# Side-chain chemistry of a minibinder against a DUF1642 domain

A protein surface that mixes acids, bases and bulky hydrophobic groups poses an awkward problem: a binder must cover the nonpolar parts without stripping water from charges it cannot pair. The target here, a DUF1642 domain-containing protein from Lactobacillaceae, presents such a surface to a helical minibinder of 66 residues.

Target sequence: MKIDEFIEKVSWNDRMEAERVGSSMIAIYDDSEHEIIGIPCNATNLLEITFLDDYSIYSFGKQSREYLSALIEEFLHTPVKERSSEKKYRLRWLKDKDNGYEVYVGIKNKTGCWCFDYDADCKTIFNKRDLELLKKWNPELASAIDVMKEPVEE

Starting binder: RSRKALAHRILRKIVKKEYGLNGAPFEEKKAVFDAILKAIRSSEGLEEFAKKHGISADVIRIVLFQ

Folding the sequences together gives this model.
Amino acid sequence: MKIDEFIEKVSWNDRMEAERVGSSMIAIYDDSEHEIIGIPCNATNLLEITFLDDYSIYSFGKQSREYLSALIEEFLHTPVKERSSEKKYRLRWLKDKDNGYEVYVGIKNKTGCWCFDYDADCKTIFNKRDLELLKKWNPELASAIDVMKEPVEE
Amino acid sequence: RSRKALAHRILRKIVKKEYGLNGAPFEEKKAVFDAILKAIRSSEGLEEFAKKHGISADVIRIVLFQ
């Protein structure tokens, strides 16, 4: 089970919601928005899971507890290397090491026009397939795309 | 909570209520949700859905385009 798949399946339950927190953690919230469970993305056993505060999983109904328990069990039994989402990339346009200023280029979601990360509605996160399509549509920029490409690590 | 996560939560709740899906299997909920997103990809469909359910069109845009 992928991390994103786990988050989605948990979040479709009526009593809970999951969200990725940073690069390493999954948070599960109850229907009052209290964080109740913290799961490391690389967790392999129940002892690595943090159960938070007085609003424990017992505040769910039996069906919701069994649903969540089954999802957590499947997640923990999934090899860590198989949990990864698709590798993601940014395209660095400008790198000013002296001022720590960086600009990323992207594609506007509605129009497909080139944009910069400071523009509204600019998609700047790409998977491998997105980059191959950008190169296919813009063959004169293919080498530039490869030079600007950086992995997104967080 | 992230803006993207909140937008998805809002739309999931509307879809579950609109189609009586509370308690339905995950696969059914997701199939209906995906069909609705496909149907509202036009800007006219997006604005009509937002007006019908009393939500900001930005909620729908976040889910569809971010």
């Amino acid at each position: 089970m992928k991390i994103d798949e786990f988050i989605e399946k948990v979040s479709w339950n009526d009593r809970m919601e999951a969200e990725r927190v940073g690069s390493s953690m999954i948070a599960i919230y109850d229907d009052s928005e209290h964080e109740i469970i913290g799961i490391p993305c690389n967790a392999t056993n129940l002892l690595e899971i943090t159960f938070l505060d007085d609003y424990s999983i017992y505040s769910f109904g039996k069906q919701s507890r069994e649903y969540l328990s089954a999802l957590i069990e499947e997640f923990l039994h999934t090899p860590v290397k198989e949990r990864s989402s698709e590798k993601k990339y940014r395209l660095r346009w400008l790198k000013d090491k002296d001022n720590g200023y960086e600009v990323y280029v992207g594609i506007k979601n509605k129009t497909g026009c080139w944009c910069f990360d400071y523009d509204a509605d600019c998609k700047t996160i790409f998977n491998k397939r997105d980059l191959e399509l950008l190169k296919k549509w813009n063959p004169e920029l293919a080498s530039a795309i490869d030079v600007m490409k950086e992995p997104v690590e967080e | 909570r992230s803006r993207k996560a909140l937008a998805h939560r809002i739309l999931r709740k509307i879809v579950k209520k609109e189609y009586g899906l509370n308690g339905a299997p995950f696969e059914e909920k997701k199939a209906v949700f995906d069909a609705i997103l496909k149907a509202i990809r036009s800007s006219e469909g997006l604005e009509e859905f937002a007006k019908k359910h009393g939500i900001s069109a930005d909620v729908i845009r976040i889910v569809l385009f971010q």

All structures and binding effects described here are computed predictions, with no laboratory measurement behind them. Each candidate is made from the working design, the best so far, and its swaps are carried forward only if it ranks higher. Swaps are always in the binder, and target residues are identified as such.

## 1. Ser2, Lys16 and Gly23

Asparagine in place of Ser2, methionine in place of Lys16 and arginine in place of Gly23 are together predicted to be deleterious. The first helix loses a charge, and a loop trades flexible glycine for a bulky cation. Neither this candidate nor the starting binder can be placed reliably on the target, so contacts cannot explain the difference.

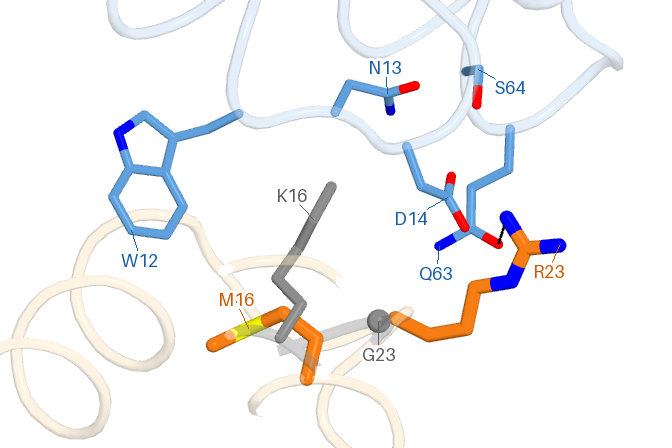
Methionine in place of Lys16 and arginine in place of Gly23, with old side chains gray, new ones orange, and target residues including Trp12, Asn13 and Asp14 blue. In every panel, a dashed line is a polar contact in that particular model; a bond that most other predictions lack is treated as absent in the text.

## 2. Ala5, Val15 and Lys16

With methionine in place of both Ala5 and Val15, and glutamine in place of Lys16, predicted affinity is lower. The first helix gains two long nonpolar side chains and again loses its charge at position 16. The binding geometry remains uncertain, leaving the cause open.

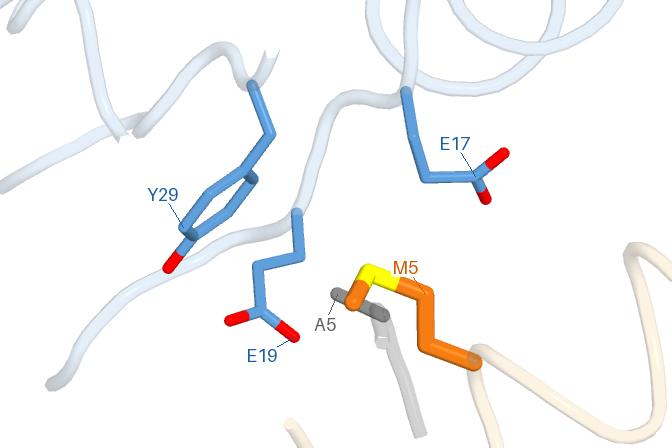
Methionine in place of Ala5, shown with target Glu17, Glu19 and Tyr29.

## 3. Arg9 and Phe33

Valine in place of Arg9, combined with histidine in place of Phe33, is predicted to be deleterious. Valine is a poorer helix former than arginine, and histidine makes the second helix more polar. Either might matter, but there is no dependable model of the complex to consult. The starting binder remains the working design.

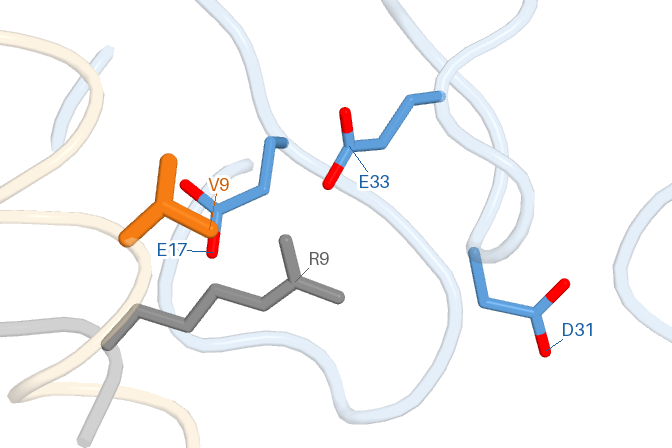
Valine in place of Arg9, shown with target Glu17, Asp31 and Glu33.

## 4. Arg3, Ser43 and Asp58

This candidate has glutamate in place of Arg3, proline in place of Ser43 and serine in place of Asp58, and its predicted affinity is higher. The binder now takes a well-defined position. Pro43, in the third helix, rests against target Trp137. Ser58, in the fourth, lies against target Lys110, which Glu3 just grazes from the first.

Proline offers a nonpolar ring to the tryptophan, and removing Arg3 may ease repulsion from the lysine, though no swap can be credited alone. All three enter the working design.

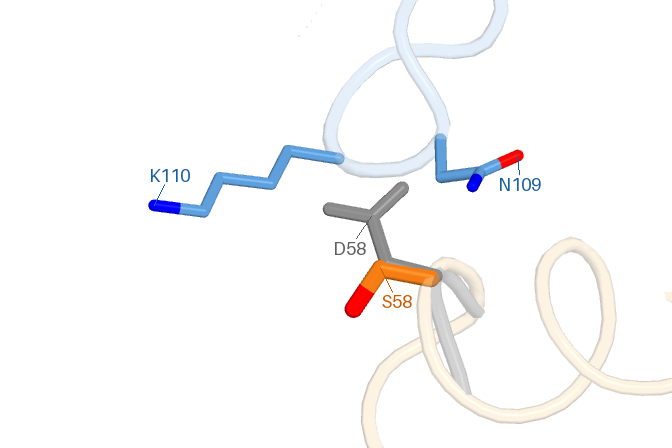
Serine in place of Asp58 beside target Asn109 and Lys110, with the old binder superimposed on the new pose.

## 5. Arg1, Arg12 and Arg41

Predicted affinity is far lower with asparagine in place of Arg1, tyrosine in place of Arg12 and aspartate in place of Arg41. In the working design, Arg1 forms salt bridges with target Glu17, Glu19 and Glu33. Arg12, in the first helix, also pairs with target Glu17 and hydrogen-bonds to the backbone of target Ser11.

The candidate has no settled placement, plausibly because this acidic patch loses cationic partners. Loop residue Arg41 sits near target Arg129, where an acid looks reasonable, but any benefit is hidden.

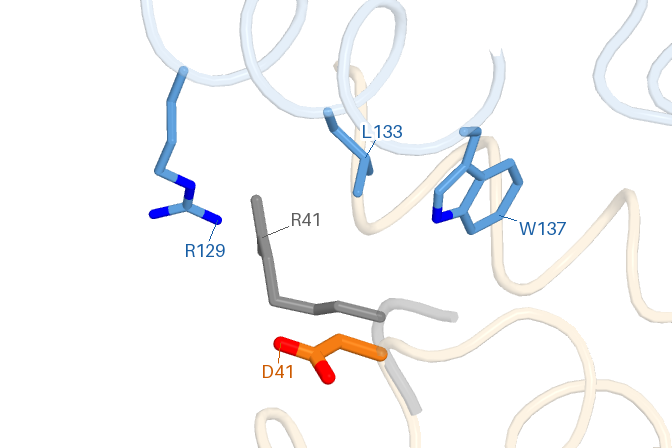
Aspartate in place of Arg41, overlaid on the earlier pose with target Arg129, Leu133 and Trp137.

## 6. Ile40, Arg61 and Phe65

Valine in place of Ile40, glutamate in place of Arg61 and valine in place of Phe65 are predicted to be strongly deleterious. Ile40 has no consistent target contact, while Arg61, in the fourth helix, hydrogen-bonds to the target backbone at Asn109 and Lys110. Phe65, near the binder's end, nestles among target Ile107, Leu133, Leu134 and Trp137.

Valine probably cannot fill that hydrophobic pocket, and glutamate cannot donate arginine's hydrogen bonds. Either could explain why the complex becomes ill-defined.

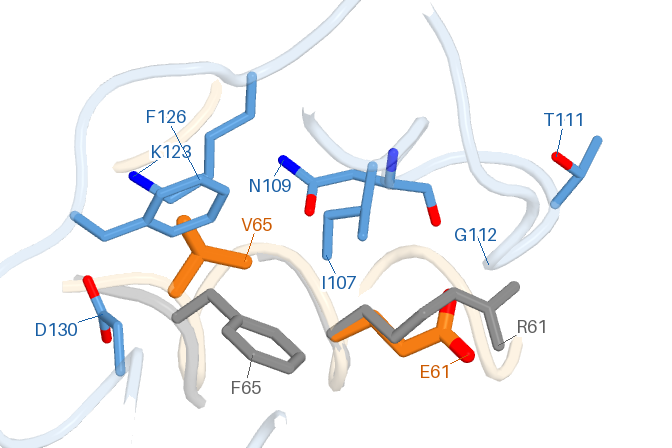
Valine in place of Phe65 and glutamate in place of Arg61, overlaid on the earlier pose with target residues including Ile107, Asn109, Thr111 and Asp130.

## 7. Arg1, Ala5 and Arg61

Putting asparagine in place of both Arg1 and Ala5, with threonine in place of Arg61, makes predicted affinity much lower. Ala5 ordinarily sits against target Glu19, one of Arg1's salt-bridge partners. Neutral asparagine cannot replace that charge pairing, and threonine is probably too short for Arg61's hydrogen bonds. With three swaps and no reliable geometry, these effects cannot be separated.

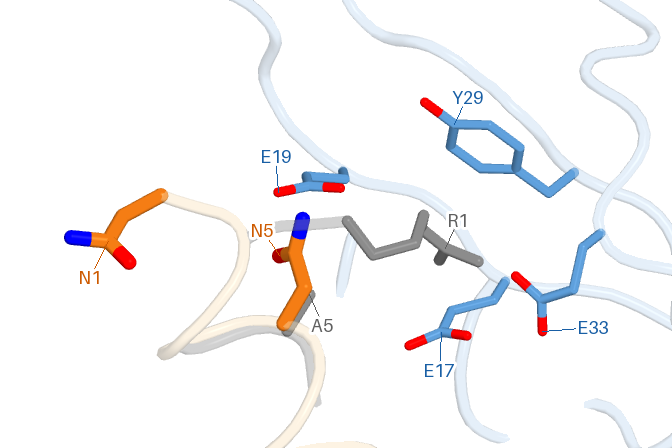
Asparagine in place of Arg1 and Ala5, overlaid on the earlier pose with target Glu17, Glu19, Tyr29 and Glu33.

## 8. Lys29, Ser58 and Ile62

The combination of leucine in place of Lys29, phenylalanine in place of Ser58 and valine in place of Ile62 is predicted to be highly deleterious. From the second helix, Lys29 lies along target Trp12, hydrogen-bonds to its backbone and pairs with target Asp14. Leucine could supply only the nonpolar contact.

In the fourth helix, phenylalanine may crowd target Lys110, and valine offers target Asn109 less surface. These are inferences, since the candidate's position is unresolved.

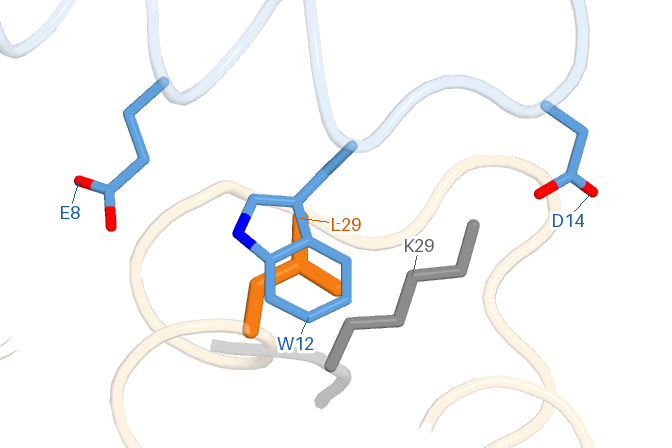
Leucine in place of Lys29, overlaid on the earlier pose with target Glu8, Trp12 and Asp14.

## 9. Asn22, Phe26 and Ser42

Histidine in place of Asn22, threonine in place of Phe26 and methionine in place of Ser42 give far lower predicted affinity. Loop residues Asn22 and Ser42 only brush the target, whereas Phe26, in the second helix, covers target Glu8, Lys9 and Trp12. Losing that broad ring is the likeliest reason the model no longer settles on a binding mode, although the larger loop side chains could contribute.

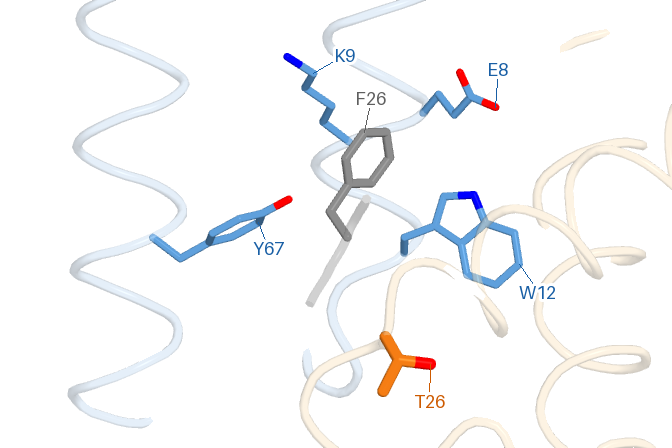
Threonine in place of Phe26, overlaid on the earlier pose with target Glu8, Lys9, Trp12 and Tyr67.

## 10. Arg9, Phe26 and Arg61

With tryptophan in place of Arg9, tyrosine in place of Phe26 and valine in place of Arg61, predicted affinity is much lower. Arg9 bridges target Glu17 and Glu33, whose charges tryptophan cannot balance. Tyrosine keeps the ring at position 26 but adds a hydroxyl to accommodate, and valine gives up Arg61's hydrogen bonds. No trustworthy complex emerges, and the result does not show whether tyrosine alone is tolerated.

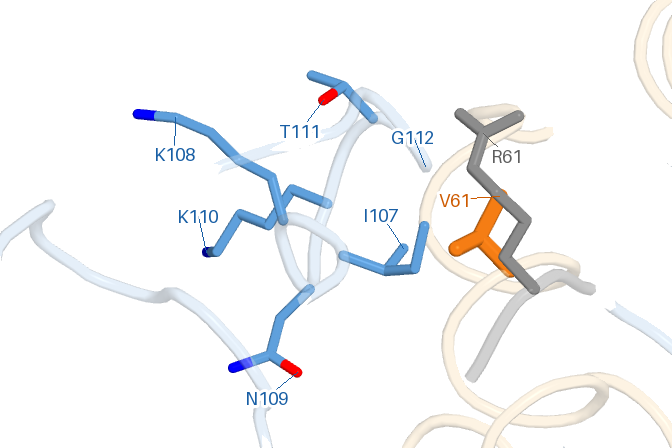
Valine in place of Arg61, shown with the target stretch from Ile107 to Gly112.

## 11. Ser2, Arg9 and Gln66

Arginine in place of Ser2, leucine in place of Arg9 and methionine in place of Gln66 are predicted to be severely deleterious. Ser2 hydrogen-bonds to target Glu19 through both side chain and backbone, while Gln66 reaches target Asp130 through its backbone, which methionine retains.

The binder's placement becomes uncertain, perhaps because the serine hydroxyl and Arg9's salt bridges are gone. Net charge is unchanged, suggesting that the location of a cation matters.

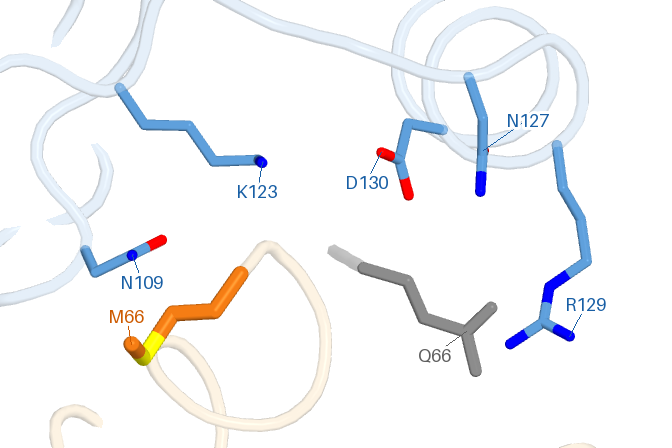
Methionine in place of Gln66, overlaid on the earlier pose with target residues including Lys123, Asn127 and Asp130.

## 12. Leu46 and Gln66

Valine in place of Leu46 and asparagine in place of Gln66 are predicted to be beneficial. In the third helix, valine meets target Trp137 as leucine does. Terminal Asn66 gives up the backbone hydrogen bond to target Asp130 and only skims target Lys123, Asn127 and Asp130, while binder Phe65 loses contact with target Ile107. These contacts do not explain the gain. Both swaps join the working design.

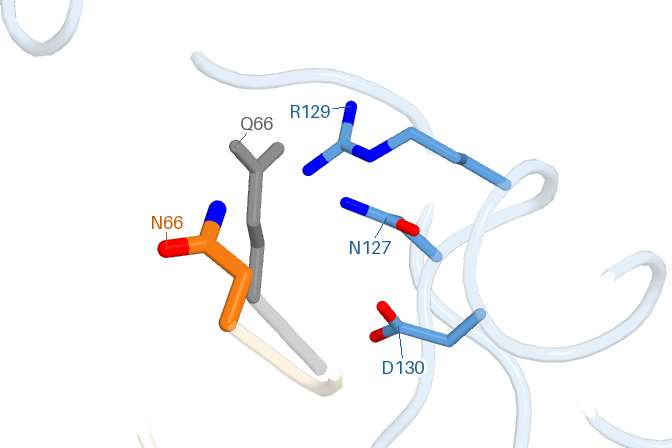
Asparagine in place of Gln66, shown with target Asn127, Arg129 and Asp130.

## 13. Lys30 and Arg61

For arginine in place of Lys30 and glycine in place of Arg61, predicted affinity is far lower. Lys30, in the second helix, forms a salt bridge with target Glu8 that arginine could in principle preserve. Glycine removes the whole side chain lying along target Asn109 to Gly112 and may loosen the fourth helix. It is therefore the stronger suspect for the loss of a defined complex.

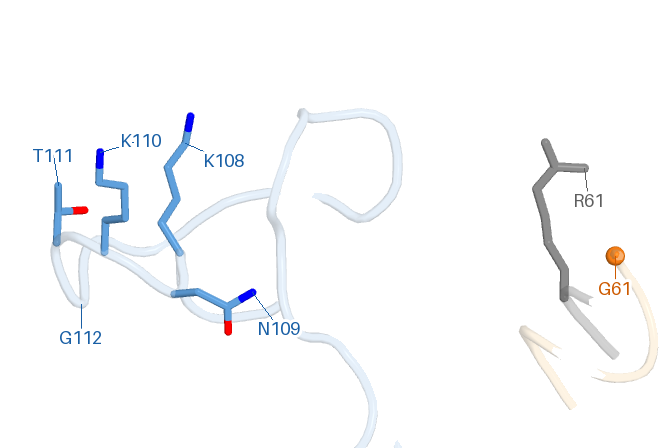
Glycine in place of Arg61, shown with the target stretch from Lys108 to Gly112.

## 14. Phe33, Arg41 and Arg61

Serine in place of Phe33, glutamate in place of Arg41 and leucine in place of Arg61 give higher predicted affinity. Ser33 still touches target Trp12 despite its smaller size. Glu41 forms a salt bridge with target Arg129 and leans on target Leu133, and its backbone hydrogen bond moves from target Trp137 to Lys136. Leu61 gives up arginine's hydrogen bonds but keeps contact with target Thr111 and reaches target Trp137.

Elsewhere, Glu3 gains a salt bridge to target Lys110, the backbone of Leu64 bonds to target Arg129, and Phe65 regains target Ile107. Better charge matching and nonpolar packing plausibly share the credit. Arg61's hydrogen bonds are evidently dispensable here, so their loss need not explain the earlier setbacks. The working design takes all three swaps.

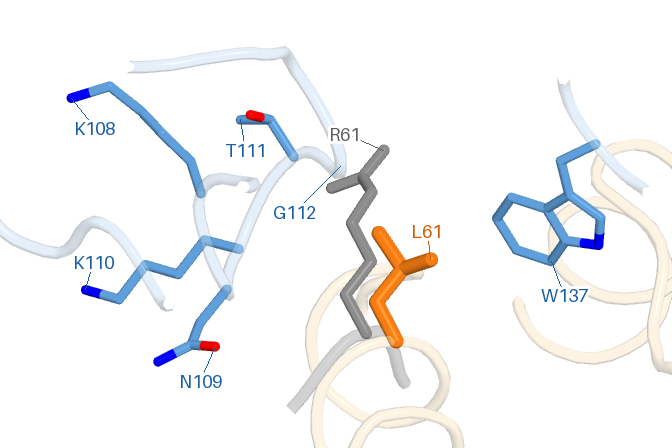
Leucine in place of Arg61, shown with target Lys108 to Gly112 and Trp137.

## 15. Lys30, Glu41 and Leu64

Together, isoleucine in place of Lys30, aspartate in place of Glu41 and proline in place of Leu64 are predicted to be strongly deleterious. Isoleucine cannot pair with target Glu8, and aspartate may fall short of target Arg129. Leu64 rests on target Trp137 from the fourth helix, which proline could distort. Any of these might leave the binder without a clear position, as it is here.

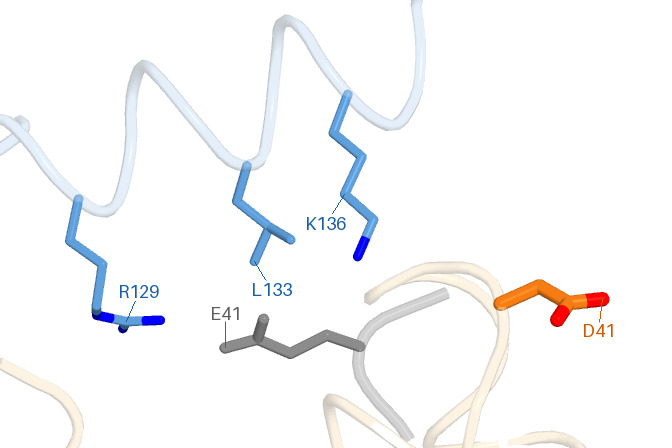
Aspartate in place of Glu41, overlaid on the earlier pose with target Arg129, Leu133 and Lys136.

## 16. Arg1, Lys29 and Phe65

This candidate carries aspartate in place of Arg1, isoleucine in place of Lys29 and methionine in place of Phe65, and predicted affinity is much lower. Its geometry is unresolved, but in the working arrangement aspartate would face like charges at target Glu17 and Glu33. Isoleucine cannot make lysine's hydrogen bond to the backbone of target Trp12. Methionine, though hydrophobic, may fill the pocket less well than a rigid ring.

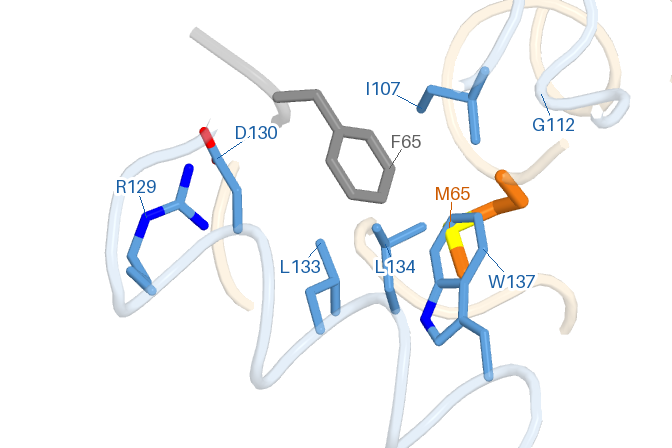
Methionine in place of Phe65, overlaid on the earlier pose with target residues including Ile107, Leu133, Leu134 and Trp137.

## 17. Lys30, Ser33 and Ile62

Methionine in place of Lys30, asparagine in place of Ser33 and glutamate in place of Ile62 are predicted to be highly deleterious. Methionine removes the charge facing target Glu8, asparagine adds polar bulk beside target Trp12, and glutamate puts a charge where isoleucine meets target Asn109. The model cannot place this candidate securely, possibly reflecting a lost salt bridge and the cost of burying polar groups. The working design stands.

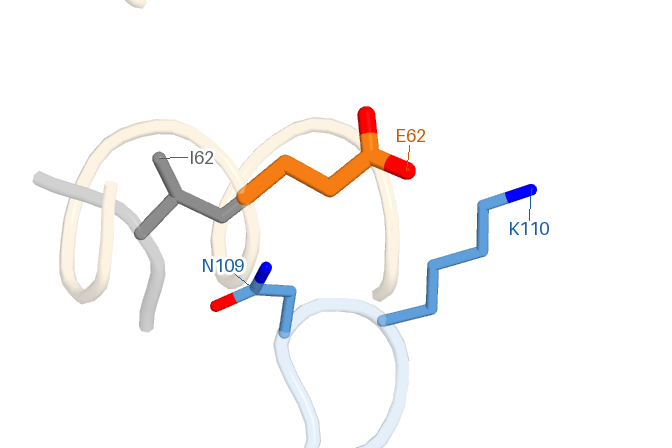
Glutamate in place of Ile62, shown with target Asn109 and Lys110.

## What this target wants from a binder

The best design is candidate 14, which also carries the swaps of candidates 4 and 12. Its predicted affinity is far higher than the starting binder's, and its interface is modelled with confidence.

Final binder: RSEKALAHRILRKIVKKEYGLNGAPFEEKKAVSDAILKAIESPEGVEEFAKKHGISASVILIVLFN

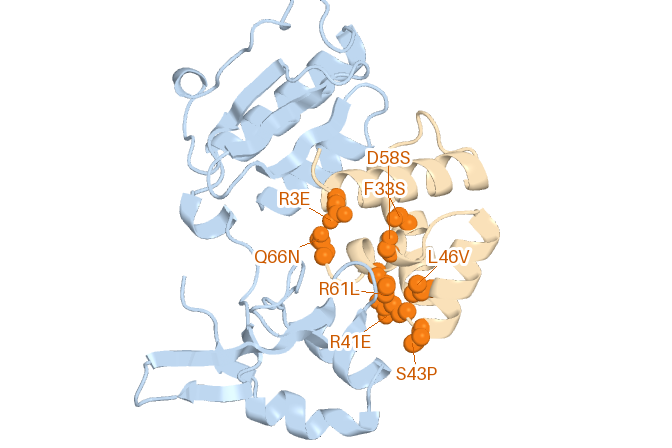
The whole final complex, with the target pale blue, the binder pale orange and side chains that differ from the start as orange spheres.

The predictions favor charges matched to each patch of the target. Binder arginines at 1, 9 and 12 face the acidic cluster around target Glu17 and Glu33, Ser2 hydrogen-bonds to target Glu19, and Lys30 pairs with target Glu8. Where the target is basic, at Lys110 and Arg129, binder glutamates at 3 and 41 are favored.

They also favor covering target Trp12 and Trp137. The former takes an aromatic ring at binder position 26 and the long side chains of Arg12, Lys16 and Lys29, with serine sufficient at 33. The latter takes nonpolar binder residues Pro43, Val46, Leu61 and Leu64, while Phe65 fills the adjoining pocket.

Because every swap is tested alongside others, these preferences remain inferences. Within that limit, the predictions argue against neutralizing or reversing the cations that face target acids, removing the rings at binder positions 26 and 65, adding bulk at 58 or charge at 62, and putting glycine or proline in the fourth helix.